# Reading an antibody interface on HypA

The target is the hydrogenase maturation factor HypA from Corynebacterium, and the binder is an antibody Fv.

Target sequence: MHEVALSHQLASAVQRASGGRTVLSVHLEIGALRQVVPESLEYAWGFVTKGSTMEHSDLKIDWVPAKIKCSNGHQRTLDPNEYLDVRCYECDAPTSVIAGEEFAVVDIDVTSDN

Starting design: VH: QVQLVQSGAEVKKPGASVKVSCKASGYTFTGYIINWVRQAPGQGLEWMGEILPESGYAYYDEKFQGRVTMTRDTSISTAYMELSRLRSDDTAVYYCARPDELSDGDFAYWGQGTTVTVSS VL: DIQMTQSPSFLSASVGDRVTITCRASQSIYTSLAWYQQKPEKAPKRLIYKASNLQSGVPSRFSGSGSGTEFTLTISSLQPEDFATYYCQQAYNLPWTFGQGTKLEIK

Computed backbone of the complex, before any changes:
Amino acid sequence: MHEVALSHQLASAVQRASGGRTVLSVHLEIGALRQVVPESLEYAWGFVTKGSTMEHSDLKIDWVPAKIKCSNGHQRTLDPNEYLDVRCYECDAPTSVIAGEEFAVVDIDVTSDN
Amino acid sequence: QVQLVQSGAEVKKPGASVKVSCKASGYTFTGYIINWVRQAPGQGLEWMGEILPESGYAYYDEKFQGRVTMTRDTSISTAYMELSRLRSDDTAVYYCARPDELSDGDFAYWGQGTTVTVSS
Amino acid sequence: DIQMTQSPSFLSASVGDRVTITCRASQSIYTSLAWYQQKPEKAPKRLIYKASNLQSGVPSRFSGSGSGTEFTLTISSLQPEDFATYYCQQAYNLPWTFGQGTKLEIK
Repeated sequence: MHEVALSHQLASAVQRASGGRTVLSVHLEIGALRQVVPESLEYAWGFVTKGSTMEHSDLKIDWVPAKIKCSNGHQRTLDPNEYLDVRCYECDAPTSVIAGEEFAVVDIDVTSDN
Repeated sequence: QVQLVQSGAEVKKPGASVKVSCKASGYTFTGYIINWVRQAPGQGLEWMGEILPESGYAYYDEKFQGRVTMTRDTSISTAYMELSRLRSDDTAVYYCARPDELSDGDFAYWGQGTTVTVSS
Repeated sequence: DIQMTQSPSFLSASVGDRVTITCRASQSIYTSLAWYQQKPEKAPKRLIYKASNLQSGVPSRFSGSGSGTEFTLTISSLQPEDFATYYCQQAYNLPWTFGQGTKLEIK
């Protein structure tokens, strides 16, 4: 399952950042093009972290919109359901993705008394 | 100094199981995922799975699902990989490996390898 | 699963040569790519992480480049100790996957 694989990677990064302290929350940036289902990710997170210092932590997700840029520099935000092979509406030039593929921990909240 | 020291070579018959150990030292064992990678003679590297030592949760490559079990004992900083229903094509060197803080999903530290020979 | 394809599978070269090994991913992995060197009967050794960052202790004649789906490992002036097998690995998503390897032999 895609969300399980992502949660496993996330748990590794959070465990390292926390240094074994109890984790209260995890602040994430996730790009729209990662095709993550929020409820599935939260379920997978609970499963993967069960019995650990991260088990009761909240995921706080900032979604990053998908953006494309043409060869002439025009930029546009994509709807997540649009096909990526989209020409520029301004100049009909080919486009490439410049945002929306993120998956990163921004910060975490931990206890000071662990 | 980070070290991963694996158990010694094993010779097994088809249908048996093997359990390889990987003892970690020089770091906080629960802070890093332990991965298992194998290499058949003359072949490339094949990722088998990984374990989160804190929770004990493991994720396996689909190819090994149902035959592999990854565990750990945090009291002795040791990870284990057990492969069941062995076949001759399971003959390989088995490695444990660990990321560092600079890694994404790649591995900075490797055990010395454990040769498993499956022959009749 | 993300498939990794290396080319070439075999490479014959002389000491002092510049060699380039290519790795292609079946989908974008950004810069989440590592390169490993493996000598016979030894564990792999990480050379490059995050596509272009040289592992501490690795000679500067090794370099990595690329992003997205296409990546290269370059050895600027081949030394006798560089004859080995080289693997790329995508480090973007589970399951982790390797290229099939490039065996670099002395000519």

The starting design sits mainly against target helices. Heavy-chain Y32 and I33 rest on target R16 and S12, while CDR-H2, the second heavy-chain binding loop, covers target V4, H8, Q15, F47, V48 and S52. Light-chain L94 meets target A5.

Every structure and binding outcome here is computed rather than measured. Residues are numbered sequentially along each chain. Each variant is built on and compared with the reference, the best design so far.

## 1. Heavy-chain Y59H

Heavy-chain Y59 lies against target V4. The Y59H variant shows far poorer predicted binding. No reliable pose emerges, but the smaller, more polar ring may cover the valine less well.

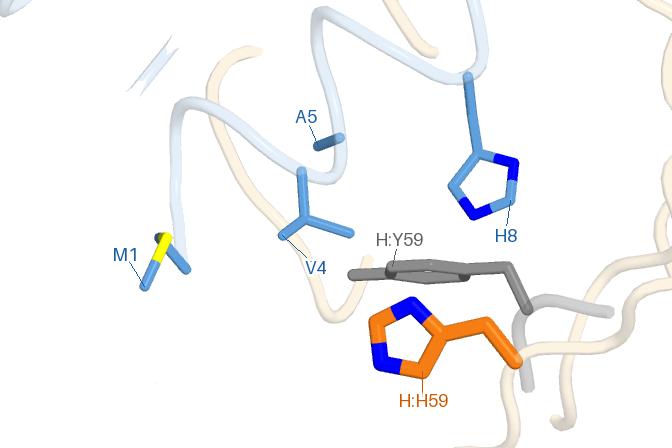
Heavy-chain Y59H near target V4, A5 and H8, with the old side chain gray, the new one orange and target residues blue. Throughout, dashed lines are the polar contacts of just the one model drawn; a bond that most other predictions lack is treated as absent in the text.

## 2. Heavy-chain Y57I and light-chain L94V

Heavy-chain Y57 contacts target H8, F47 and V48, and light-chain L94 contacts target A5. This variant's predicted affinity falls behind the reference. Its placement is uncertain, and either smaller side chain could be giving up useful packing.

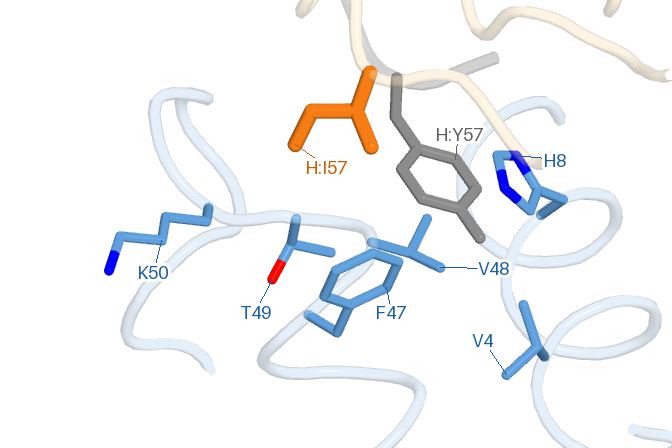
Heavy-chain Y57I near target H8, F47 and V48.

## 3. Heavy-chain E50L

Heavy-chain E50 rests against target H8 and hydrogen-bonds to it. With E50L in place, the binder is expected to hold more loosely. The new contacts are unresolved, but leucine's side chain cannot supply that bond, which probably matters.

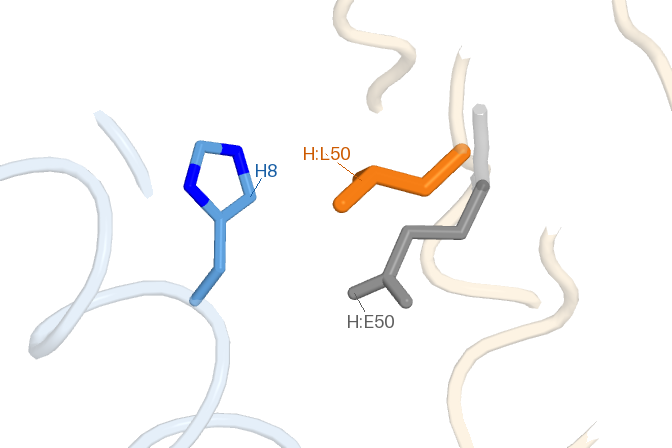
Heavy-chain E50L beside target H8.

## 4. Light-chain T31S and N93E

Light-chain T31 has no consistent target contact, and N93 only grazes target H2. The variant shows better predicted binding and becomes the reference.

Light-chain S31 still lacks a steady partner, while E93 brushes target Q9 and R34. A negative charge near the arginine may help, although neither mutation is tested alone.

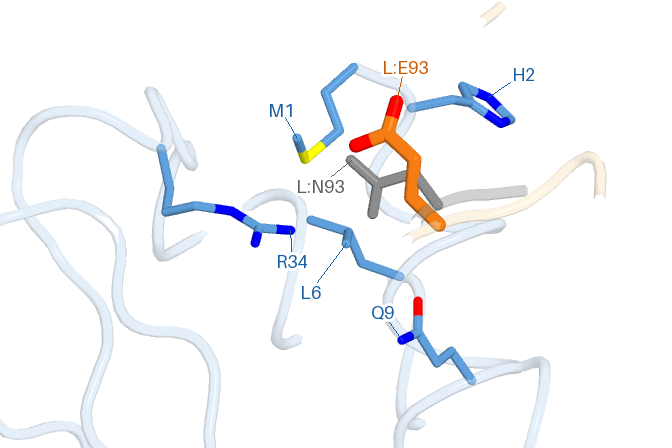
Light-chain N93E near target H2, Q9 and R34.

## 5. Light-chain Y92E

Light-chain Y92 packs against target R34 and hydrogen-bonds to it and to the target E101 backbone. Its own backbone bonds to target Q9. The computed affinity of Y92E comes out about even, so the reference stays.

Light-chain E92 only skims target H2 and R34. Light-chain Y30 loses its packing on target E101, while heavy-chain T30 gains a hydrogen bond to target Q15. That bond, or attraction to the arginine, may offset the losses.

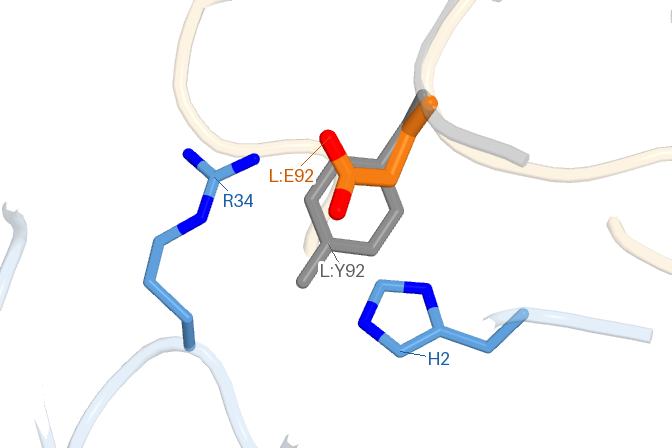
Light-chain Y92E near target H2 and R34, with the old binder laid onto the new pose.

## 6. Heavy-chain L52N

Heavy-chain L52 nestles against target H8, A11 and S12. With asparagine there, the binder is predicted to hold far more loosely. No dependable pose results, but this helix patch plausibly prefers a hydrophobic partner to an amide.

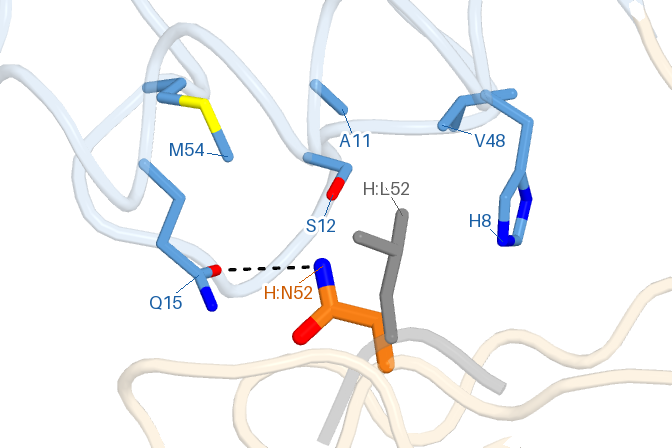
Heavy-chain L52N near target H8, A11 and S12.

## 7. Heavy-chain L52D

The same leucine over target H8, A11 and S12 now becomes aspartate. This variant shows much poorer modelled binding. Its geometry is unsettled, though burying a charge would probably add to the cost of losing hydrophobic contact.

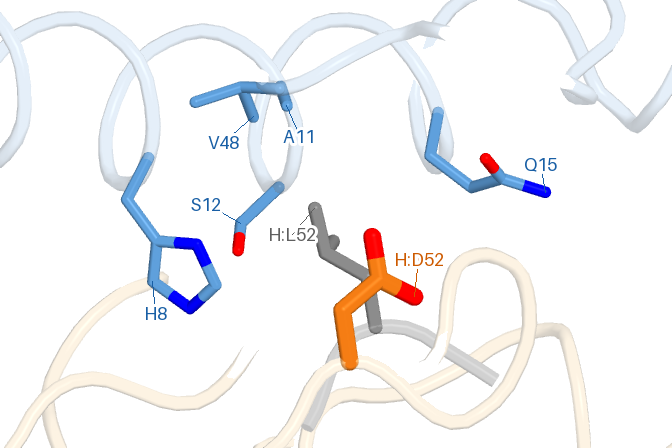
Heavy-chain L52D near target H8, A11 and S12.

## 8. Light-chain Y30T

Light-chain Y30 leans on target E101 and hydrogen-bonds to the backbone of target E101 and E102. The predicted affinity of Y30T comes out far ahead, making it the reference.

Threonine keeps the packing, and hydrogen bonds appear elsewhere: light-chain S28 to target E101, the light-chain L94 backbone to target Q9, and the heavy-chain Y57 backbone to target H8. The shorter side chain may let both chains settle better, so look beyond the mutated residue when judging a change.

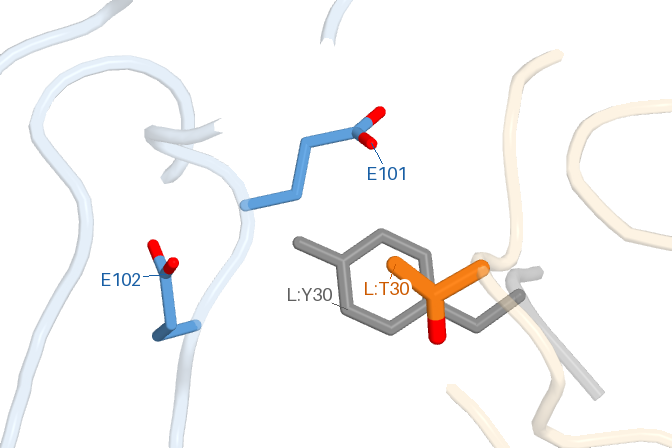
Light-chain Y30T beside target E101 and E102.

## 9. Light-chain Y92I

Light-chain Y92 still engages target Q9, R34 and E101. Once isoleucine replaces it, the expected grip is looser.

Only the backbone bond to target Q9 survives at this position, and light-chain S28 loses its bond to target E101. Unlike tyrosine or glutamate, isoleucine offers target R34 no polar group, which may explain the difference.

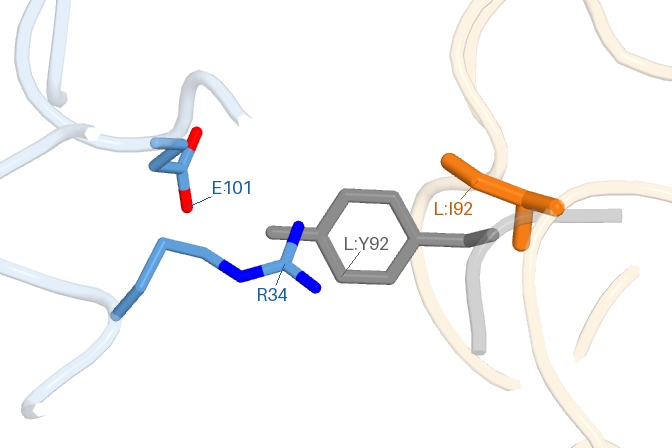
Light-chain Y92I near target R34 and E101.

## 10. Light-chain Y92W and L94K

Light-chain Y92 bonds to target Q9, R34 and E101, while light-chain L94 contacts target A5 and Q9. The variant shows far poorer computed binding.

Tryptophan lies on target R34 without the tyrosine's hydrogen bonds. Lysine keeps the leucine's packing but trades a backbone bond with target Q9 for a bond to the target A5 backbone. The pose shifts, parting heavy-chain E54 from target T53 and heavy-chain Y59 from target H8. Either mutation could drive this disturbance.

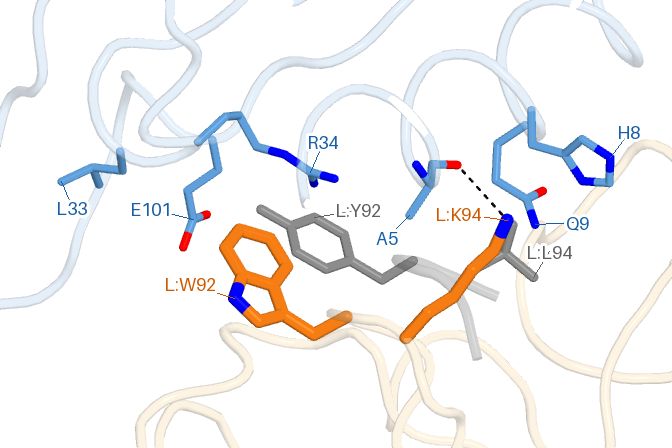
Light-chain Y92W and L94K near target A5, Q9, R34 and E101.

## 11. Heavy-chain S55D

Heavy-chain S55 hydrogen-bonds to the target V48 backbone. In predicted affinity, S55D trails the reference. Aspartate only grazes target V48, T49 and S52, probably because it cannot donate a hydrogen bond to a backbone carbonyl as serine can.

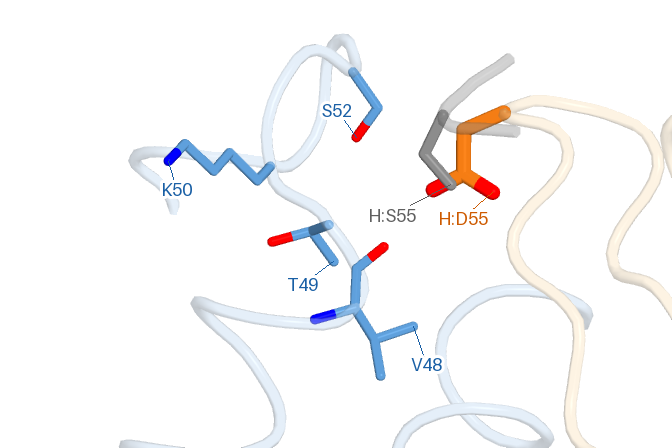
Heavy-chain S55D near target V48, T49 and S52.

## 12. Heavy-chain S55W

The serine bonded to the target V48 backbone next becomes tryptophan. With this mutation, the binder is modelled as holding far more loosely. There is no trustworthy pose to inspect, but the bulky ring likely fits poorly where a small hydroxyl sits.

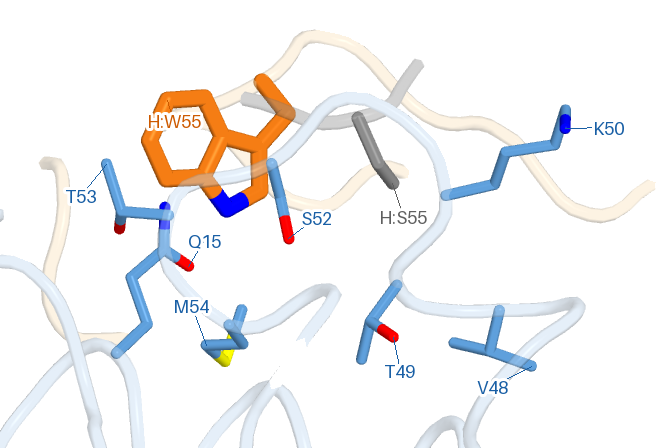
Heavy-chain S55W near target Q15, V48 and S52.

## 13. Heavy-chain G31E and Y59D

Heavy-chain G31 lightly touches target Q15 and R16, while heavy-chain Y59 now covers target V4, A5 and H8. The variant shows much poorer predicted binding.

Glutamate packs against target Q15 and R16, and its backbone bonds to target S12 and R16. Aspartate scarcely reaches target V4 and H8. Heavy-chain E54 also loses target T53, and light-chain Y92 loses its bond to target Q9. Given Y59H, removing the tyrosine is the likelier cause, but the pair cannot settle this.

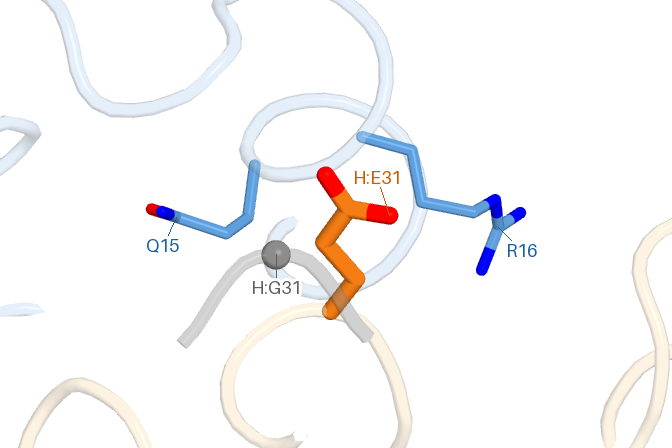
Heavy-chain G31E beside target Q15 and R16.

## 14. Heavy-chain I33A

Heavy-chain I33 presses on target H8 and S12. The computed affinity of I33A comes out ahead, and this variant becomes the reference.

Alanine hardly meets target S12, and heavy-chain Y57 loses its hold on target H8. However, light-chain E93 gains a hydrogen bond to target H2 and packing on target L6. Removing bulk may let the helix sit more favorably against the light chain.

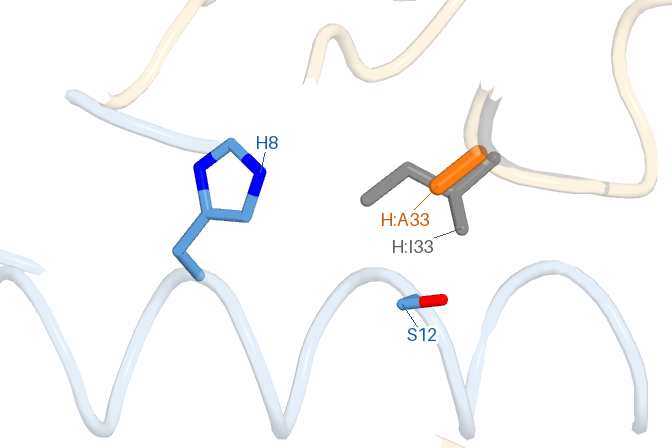
Heavy-chain I33A beside target H8 and S12.

## 15. Heavy-chain A33M

Heavy-chain A33 makes only glancing contact with target S12. With methionine there, the binder is expected to hold more loosely.

Methionine reaches target H8 and S12, and heavy-chain Y57 regains target H8. Meanwhile, heavy-chain L52 loses its packing on both residues, and light-chain E93 loses its bond to target H2. Like isoleucine, methionine seems to make contacts at the expense of more useful ones.

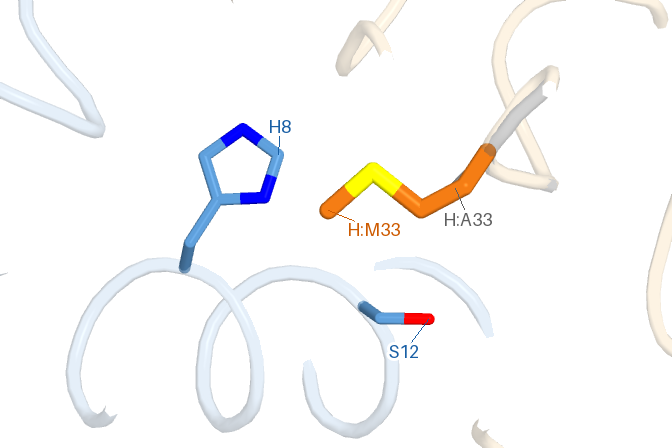
Heavy-chain A33M beside target H8 and S12.

## 16. Heavy-chain L52D and light-chain Y92I

Heavy-chain L52 rests on target H8 and S12, and light-chain Y92 engages target Q9, R34 and E101. The variant shows far poorer predicted binding. It cannot be placed reliably, but the result agrees with each mutation's earlier effect alone.

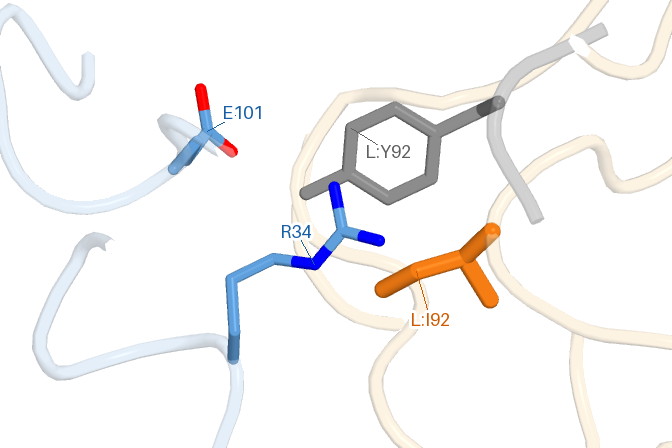
Light-chain Y92I near target R34 and E101.

## The final design and what HypA wants

The best design is variant 14, carrying heavy-chain I33A and light-chain Y30T, T31S and N93E. It is predicted to bind far better than the start, with a confidently modelled interface.

Final design: VH: QVQLVQSGAEVKKPGASVKVSCKASGYTFTGYAINWVRQAPGQGLEWMGEILPESGYAYYDEKFQGRVTMTRDTSISTAYMELSRLRSDDTAVYYCARPDELSDGDFAYWGQGTTVTVSS VL: DIQMTQSPSFLSASVGDRVTITCRASQSITSSLAWYQQKPEKAPKRLIYKASNLQSGVPSRFSGSGSGTEFTLTISSLQPEDFATYYCQQAYELPWTFGQGTKLEIK

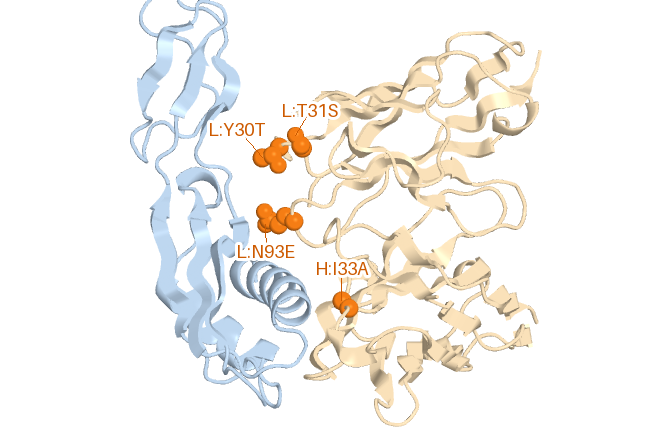
The final complex, with the target pale blue, the binder pale orange and side chains that differ from the start as orange spheres.

On the heavy chain, the predictions favor hydrophobic L52 and aromatic Y59 against the helix bearing target H8, a hydrogen-bonding E50, and a small donor, S55, at the target V48 backbone. Heavy-chain Y57 adds packing, though it is never tested alone. Heavy-chain E54 bonds to target Q15 and T53, and heavy-chain Y32, E101 and D104 surround target R16, the last through a salt bridge. These roles are seen in the model but not probed by mutation.

On the light chain, they favor a compact residue at position 30 and a polar partner for target R34 at position 92. Light-chain E93 forms a salt bridge with that arginine, and L94 lies along target A5, H8 and Q9, though both are judged only through paired mutations.

The predictions argue against polar replacements for heavy-chain L52, smaller polar ones for Y59, and acid or bulk at S55. They also disfavor purely hydrophobic side chains at heavy-chain 50 and light-chain 92. At heavy-chain 33 and light-chain 30, they favor leaving room, even when a larger residue makes more contact of its own.